Client: Here is the target, bacterial large ribosomal subunit protein uL22: MEAKAIEKYIRISPRKVKYVIDIVKKKPVEEAIGILSLTPNRAAVYVKKAIQSASANATENFKEYKVAEDDLVIKEIYVNEGPTLKRFKPRARGRADRVLKRTSHITVLVSDENKKNLVKKGKKSNVKNKQSKKEAKV

And here is the starting minibinder: HDEEREERREEIKRIIRRLIYIAEQIIALIRAYRARKARARPGDPEEEAMLRRIAQLIGHYIRLFIKWLRKLIRALQ

This is the structural model for those sequences.
């Protein structure tokens, strides 16, 4: 079971966000949140928020499976470039006084690492076998 | 019965793997702390702040270790 969150229009450059993402990539959610809470970095605040949003989506979407935050792992996390905000006046005479503010979109995908027993179909699609061999049912 | 027993074994294995992983992180952070302390100038505020952050992170992983150890105890009951 997977859940996703996207934090759009973050006023931090994708490069700065990527650095933080690499610290927590593939880690359990609760480990990542602790790391980011102790990271003195503006980007870490937004990455933490994105992870928390994905975690909340997972627990809400799969309440009947009792998915807990401590069972969630960051499956994918990446940043895409958002719009670049430009602040310049057209009357500037040969001056390059533009203020370029890059923005980012952070995408987080979390999954339950122990949900294998809740999804039986995954086994059959992972085995591209000729179904001529009678599989053990049950 | 057989599937339920295998499911419990897999859960216990998952918890144990998580505990080992957390312990490895603690050991690595303790080593990083010691190495940085050995190179730090006495009284440097930035070095003291970094050492404090490493210690806080060690504490975070210790809390996670205890939490998962309690999960193991429950799974064995």
């Amino acid at each position: 079971m997977e859940a996703k969150a996207i934090e759009k229009y973050i006023r931090i450059s994708p490069r700065k966000v990527k650095y933080v993402i690499d610290i927590v990539k593939k880690k359990p959610v609760e480990e990542a949140i602790g790391i980011l809470s102790l990271t003195p970095n503006r980007a870490a605040v937004y990455v933490k928020k994105a992870i928390q949003s994905a975690s909340a989506n997972a627990t809400e979407n799969f309440k009947e499976y009792k998915v807990a935050e401590d069972d969630l792992v960051i499956k994918e996390i990446y940043v895409n470039e958002g719009p670049t905000l430009k602040r310049f006046k057209p009357r500037a005479r040969g001056r390059a006084d533009r203020v370029l503010k890059r923005t980012s979109h952070i995408t987080v995908l979390v999954s339950d690492e122990n949900k294998k027993n809740l999804v039986k179909k995954g086994k059959k699609s992972n085995v591209k076998n000729k179904q001529s061999k009678k599989e053990a049912k049950v | 019965h057989d599937e339920e027993r295998e499911e419990r074994r897999e859960e216990i294995k998952r918890i144990i793997r998580r505990l080992i992983y957390i312990a490895e992180q603690i050991i690595a952070l303790i080593r990083a702390y010691r190495a940085r302390k050995a190179r730090a100038r006495p009284g440097d505020p930035e070095e003291e702040a970094m050492l404090r952050r490493i210690a806080q992170l060690i504490g975070h992983y210790i809390r996670l270790f205890i939490k998962w150890l309690r999960k193991l105890i429950r799974a064995l009951q």

Where do they meet?

Consultant: The binder's second helix lies across a helical patch of the target: Gly34, Ile35 and Leu38, bordered by acidic Glu30, Glu31 and Asp70. Its first helix reaches the target's Pro28, Glu31, Asp71, Glu113 and Asn114. All structures and binding verdicts here are computed, not measured.

Client: What does the binder mutant p.Arg18Glu + p.Gln25Asn + p.Trp68Phe do?

Consultant: It ranks far worse than the start, with no reliable pose. Arg18 originally rests on the target's Pro28 and pairs with Glu113, which glutamate would probably repel. Phenylalanine cannot make Trp68's hydrogen bond to the target's Glu30. Gln25 has no lasting contact.

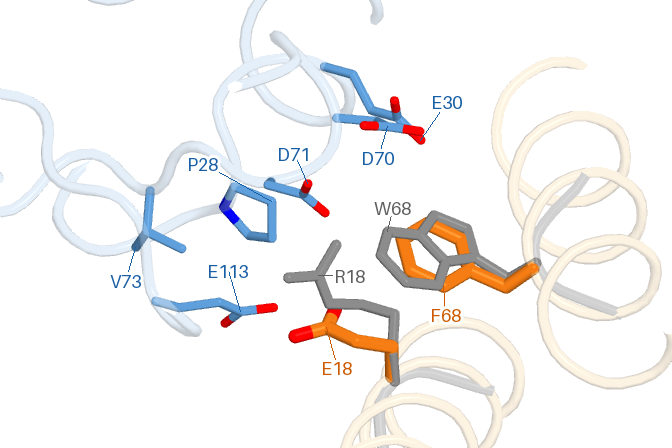
Binder p.Arg18Glu and p.Trp68Phe overlaid on the earlier pose near Pro28, Glu30 and Glu113, with old side chains gray, new ones orange and target residues blue. Here and below, any dashes link polar atoms that lie close in one sampled model; the text counts only contacts that most of the models share.

Client: And p.Gln25His + p.Arg53Phe + p.Leu64Arg?

Consultant: Predicted binding is greatly reduced, and the placement is uncertain. In the start, Arg53 touches the target's Pro40, and Leu64 lies against its Glu30 and Glu31. Either loss could matter.

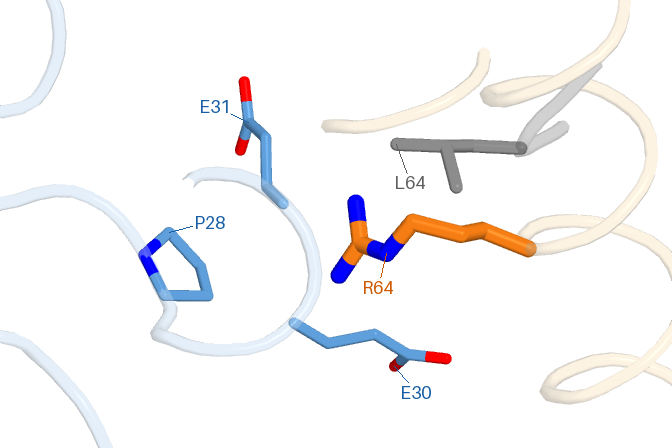
Binder p.Leu64Arg beside the target's Pro28, Glu30 and Glu31.

Client: What about p.Arg14Leu + p.Lys71Gln?

Consultant: It scores far below the start, without a dependable pose. Both replacements remove positive charges that pair with target acids: Arg14 with Asp71 and Glu113, and Lys71 with Asp70.

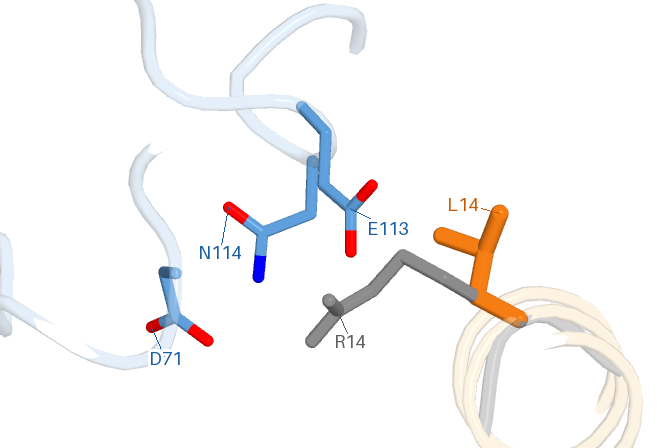
Binder p.Arg14Leu overlaid on the earlier pose near the target's Asp71, Glu113 and Asn114.

Client: How does p.Glu7Ser + p.Arg18His fare?

Consultant: It ranks worse. Position 7 makes no regular contact either way. The shorter His18 only grazes the target's Pro28, and both positions 18 and 14 lose their salt bridges to its Glu113, suggesting that arginine's reach or charge helps.

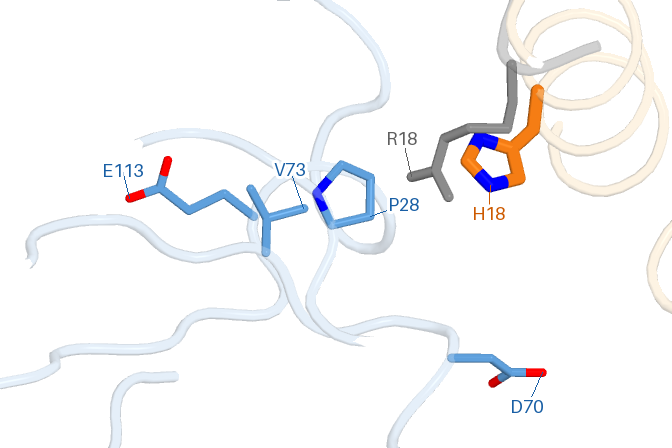
Binder p.Arg18His near the target's Pro28 and Glu113.

Client: And p.Arg53Tyr + p.His60Leu + p.Trp68Tyr?

Consultant: Predicted binding is improved, so all three carry forward in the best design so far. Tyr53 trades the target's Pro40 for Leu38. Where His60 meets only Gly34, Leu60 also covers Ile35 and Leu38. Tyr68 keeps the hydrogen bond to Glu30 and adds one to Asp70's backbone.

The binder's Lys67 also settles against Glu30, while Arg14 loses its salt bridges. Better burial of the nonpolar patch plausibly outweighs that loss, though no single replacement can take the credit.

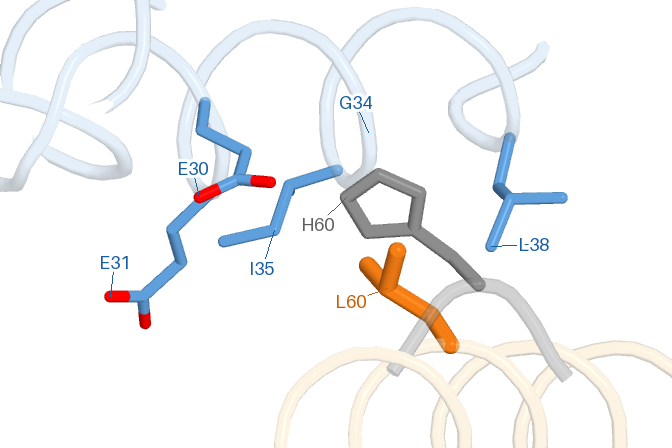
Binder p.His60Leu beside the target's Gly34, Ile35 and Leu38.

Client: From there, what does p.Arg18Asn + p.Leu60Ala + p.Leu64Arg give?

Consultant: It ranks far worse, with no convincing pose. Alanine is probably too small to cover the target's patch as Leu60 does, but the contacts of Arg18 and Leu64 are also at stake.

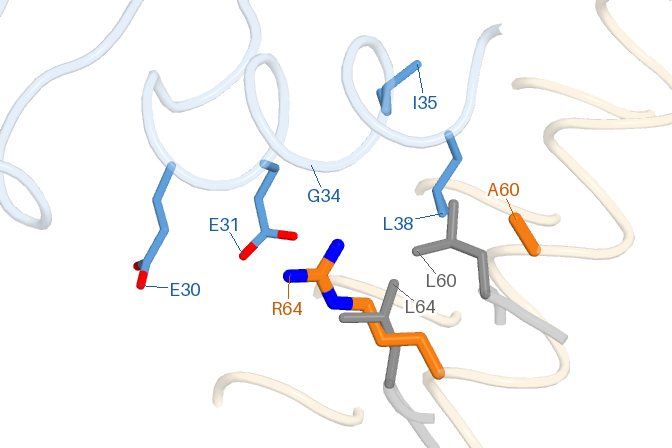
Binder p.Leu60Ala and p.Leu64Arg near the target's Glu30, Glu31, Gly34, Ile35 and Leu38.

Client: And p.Asp2Gly + p.Glu3Gln + p.Lys71Glu?

Consultant: Predicted binding is essentially unchanged, and the mutant is not kept. Positions 2 and 3 stay off the interface. Glu71 turns a salt bridge with the target's Asp70 into a meeting of like charges, while Tyr68 gains contact with the target's Glu30. That bridge seems dispensable.

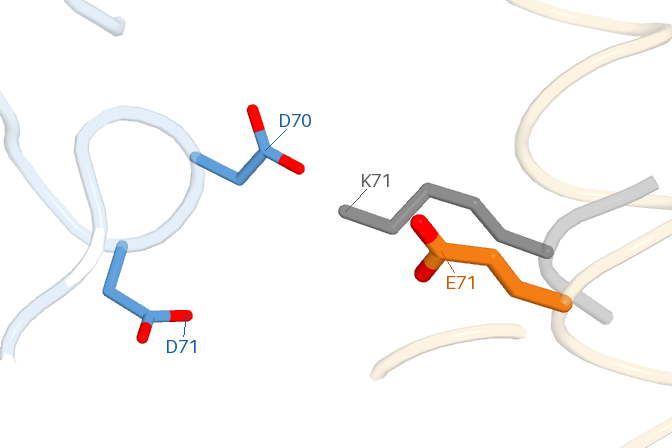
Binder p.Lys71Glu beside the target's Asp70 and Asp71.

Client: What about p.Glu7Ser + p.Arg18Ala + p.Lys67Arg?

Consultant: It is predicted to weaken binding sharply, leaving the pose unresolved. Alanine likely falls short of the target's Pro28. Lys67 bridges the target's Glu30 and Asp70; arginine keeps the charge, but its broader tip might fit differently.

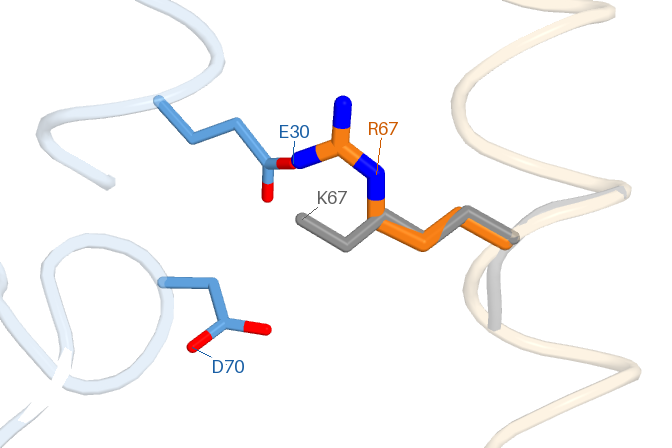
Binder p.Lys67Arg overlaid on the earlier pose near the target's Glu30 and Asp70.

Client: And p.Asp2Glu + p.Tyr61Lys?

Consultant: It scores far below the best design so far and finds no trustworthy pose. Tyr61 lies against the target's Glu31 and hydrogen-bonds to it. Since position 2 is outside the interface, I infer that a flexible positive chain substitutes poorly for the ring.

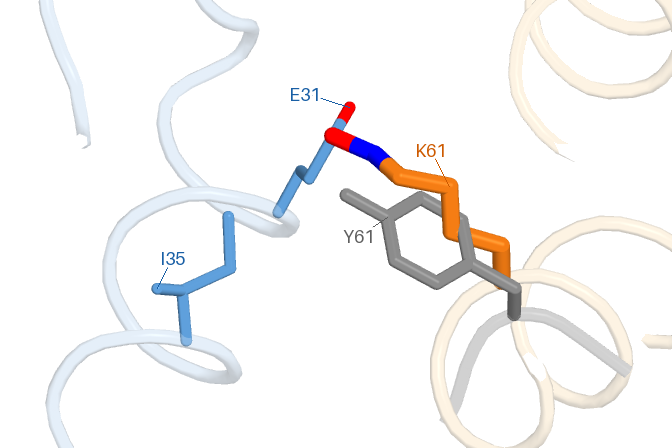
Binder p.Tyr61Lys near the target's Glu31 and Ile35.

Client: How does p.Glu7Ala + p.Leu64Lys do?

Consultant: It ranks far worse. Lys64 keeps leucine's contacts with the target's Glu30 and Glu31 and even adds a salt bridge to Glu30, while position 7 remains uninvolved. The contacts don't explain the drop; perhaps burying a charge costs more than the bridge returns.

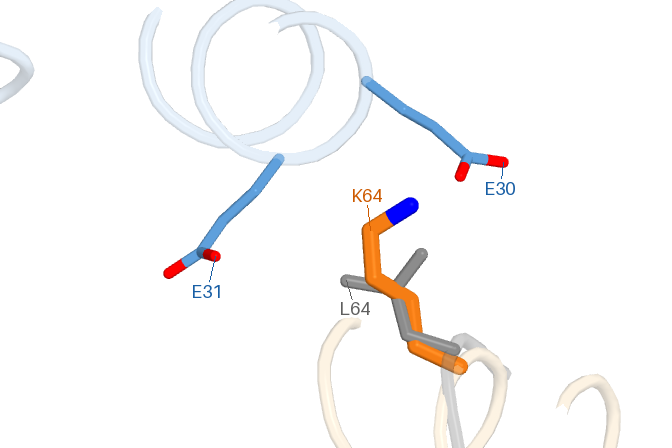
Binder p.Leu64Lys beside the target's Glu30 and Glu31.

Client: And p.Arg18Ala + p.Leu64Gly?

Consultant: Predicted binding is greatly reduced, with no settled pose. Both replacements strip away side chains that touch the target, at Pro28 and at Glu30 and Glu31 respectively. Glycine may also loosen the binder's second helix.

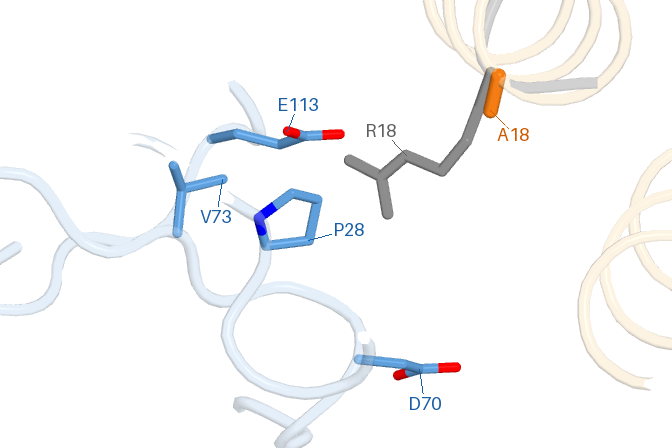
Binder p.Arg18Ala overlaid on the earlier pose near the target's Pro28 and Glu113.

Client: What happens with p.Glu3Asp + p.Leu64Arg?

Consultant: It scores far below the best design so far. Position 3 stays clear of the target. Arg64 forms a salt bridge with the target's Glu30 and touches Glu31, but the binder shifts. Despite its acidic neighbours, this spot appears to suit leucine's compact, nonpolar shape.

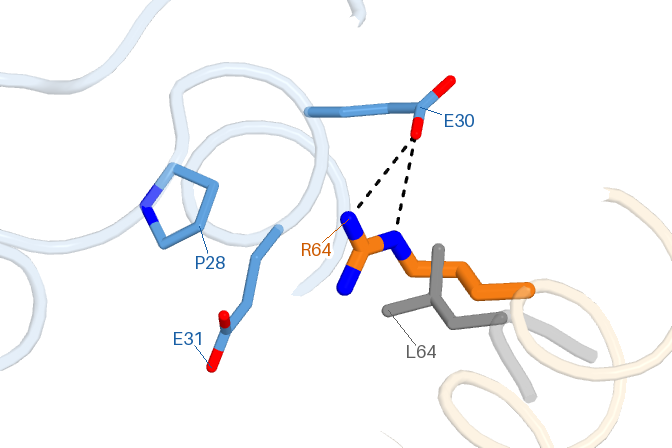
Binder p.Leu64Arg near the target's Pro28, Glu30 and Glu31.

Client: And p.Glu7Thr + p.Glu11Asp + p.Leu60Arg?

Consultant: It is predicted to weaken binding greatly, and no clear pose emerges. Neither glutamate has a stable target contact, so suspicion falls on Arg60, which would bring a charge onto the target's Gly34, Ile35 and Leu38.

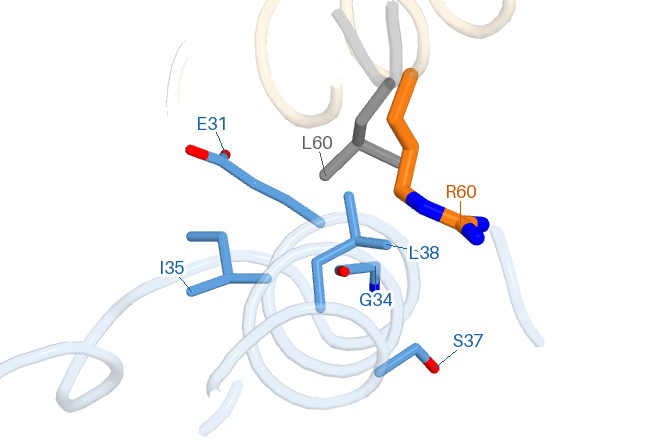
Binder p.Leu60Arg near the target's Gly34, Ile35 and Leu38.

Client: What about p.Arg14His + p.Leu57Phe?

Consultant: It ranks worse. His14 touches the target's Glu113 but gives up Arg14's hydrogen bond to Asn114. Phe57 reaches the target's Ile35 as well as Leu38, yet the binder's Tyr53 loses Leu38. Either the missing bond or crowding by the ring could be responsible.

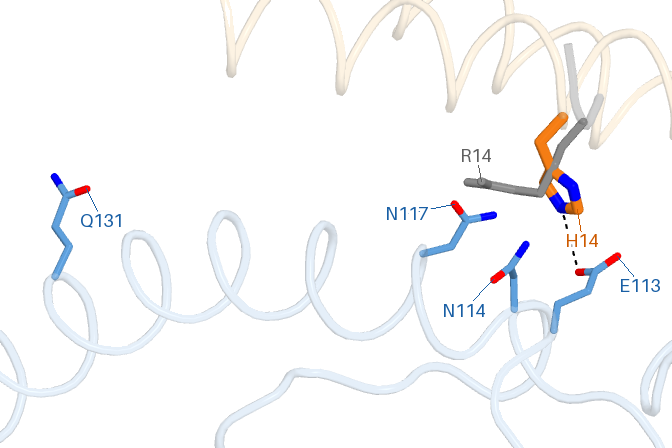
Binder p.Arg14His near the target's Glu113 and Asn114.

Client: And p.Tyr61His + p.Lys67Val?

Consultant: Predicted binding is sharply reduced, and the pose is unreliable. Histidine might still hydrogen-bond to the target's Glu31, as Tyr61 does. Valine cannot reproduce Lys67's salt bridges to the target's Glu30 and Asp70, making it the likelier cause.

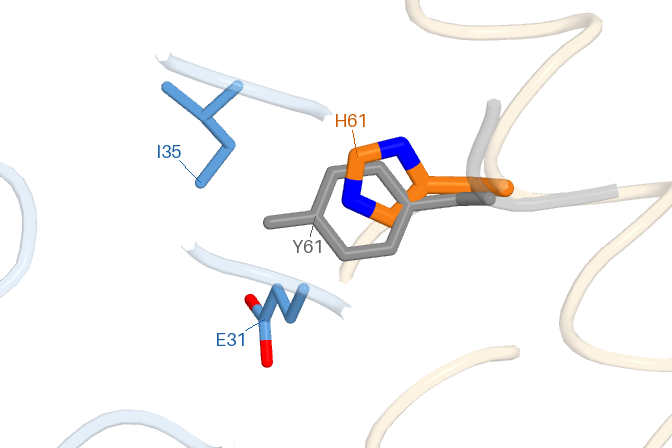
Binder p.Tyr61His overlaid on the earlier pose near the target's Glu31 and Ile35.

Client: How does p.Tyr53Val + p.Leu64Arg + p.Lys71Tyr compare?

Consultant: It ranks far worse, with no credible placement. Valine may not reach the target's Leu38 as Tyr53 does, and tyrosine cannot form Lys71's salt bridge to its Asp70. Arg64 again accompanies a steep fall.

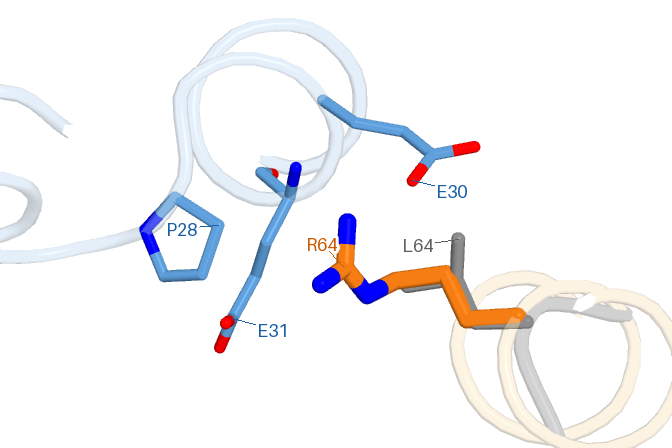
Binder p.Leu64Arg overlaid on the earlier pose near the target's Pro28, Glu30 and Glu31.

Client: And p.Tyr53Trp + p.Tyr61His?

Consultant: It scores far above the best design so far, and both replacements carry forward. Trp53 keeps the contact with the target's Leu38, extends to Thr39 and hydrogen-bonds to Leu38's backbone, an interaction its ring NH suits. His61 retains the hydrogen bond and packing with the target's Glu31 and adds Ile35. The binder's Tyr21 also gains the target's Pro28.

The two contributions can't be separated, but His61 is tolerated here, which further implicates Val67 in the earlier drop.

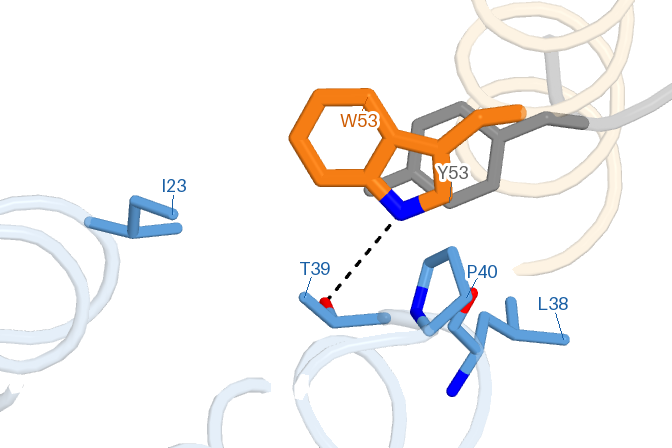
Binder p.Tyr53Trp beside the target's Leu38, Thr39 and Pro40.

Client: What does p.Glu10Ala + p.Ile22Tyr do?

Consultant: Predicted binding is about the same, so neither replacement is kept. Position 10 stays off the target. Tyr22 newly touches the target's Glu31, and Arg18 gains a salt bridge to its Glu30, without evident benefit.

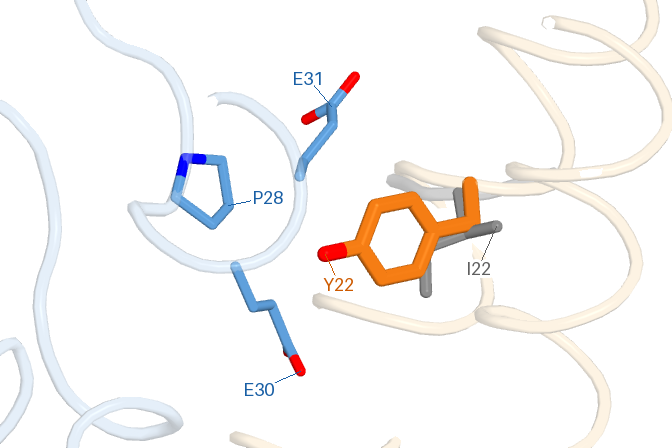
Binder p.Ile22Tyr near the target's Pro28, Glu30 and Glu31.

Client: Which design is best overall?

Consultant: The one carrying p.Arg53Trp + p.His60Leu + p.Tyr61His + p.Trp68Tyr, which ranks far better than the start and has a confidently predicted interface: HDEEREERREEIKRIIRRLIYIAEQIIALIRAYRARKARARPGDPEEEAMLRWIAQLIGLHIRLFIKYLRKLIRALQ

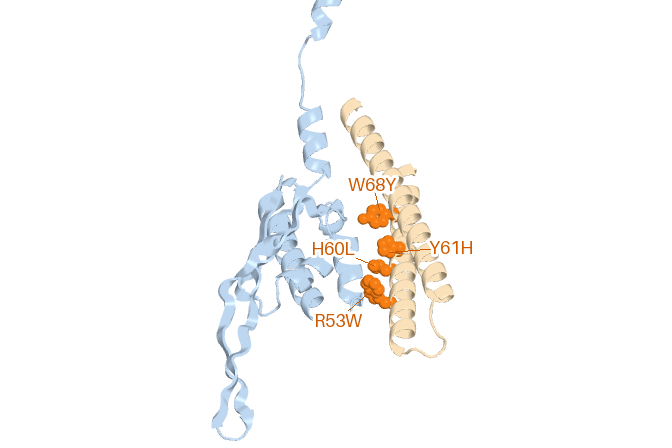
The final complex, with the target pale blue, the binder pale orange and side chains that differ from the start as orange spheres.

Client: So what does this target want from a binder?

Consultant: The predictions favor nonpolar cover for the target's Gly34, Ile35 and Leu38, supplied by binder Leu57 and Leu60, with Trp53 also hydrogen-bonding to the backbone. They favor leucine at 64 against the target's Glu30 and Glu31, and hydrogen-bonding rings around those acids: binder Tyr21 and His61 for Glu31, Tyr68 for Glu30.

Long positive side chains suit the edges: binder Lys67 between the target's Glu30 and Asp70, Arg18 on Pro28, and Arg14 at Asn114. The charge at binder position 71 seems to matter little.

They disfavor charged or tiny residues at binder positions 60 and 64, lysine at 61, and shortening 14, 18 or 67, although these are all inferences from combined replacements. On this surface, an added salt bridge does not guarantee better predicted binding.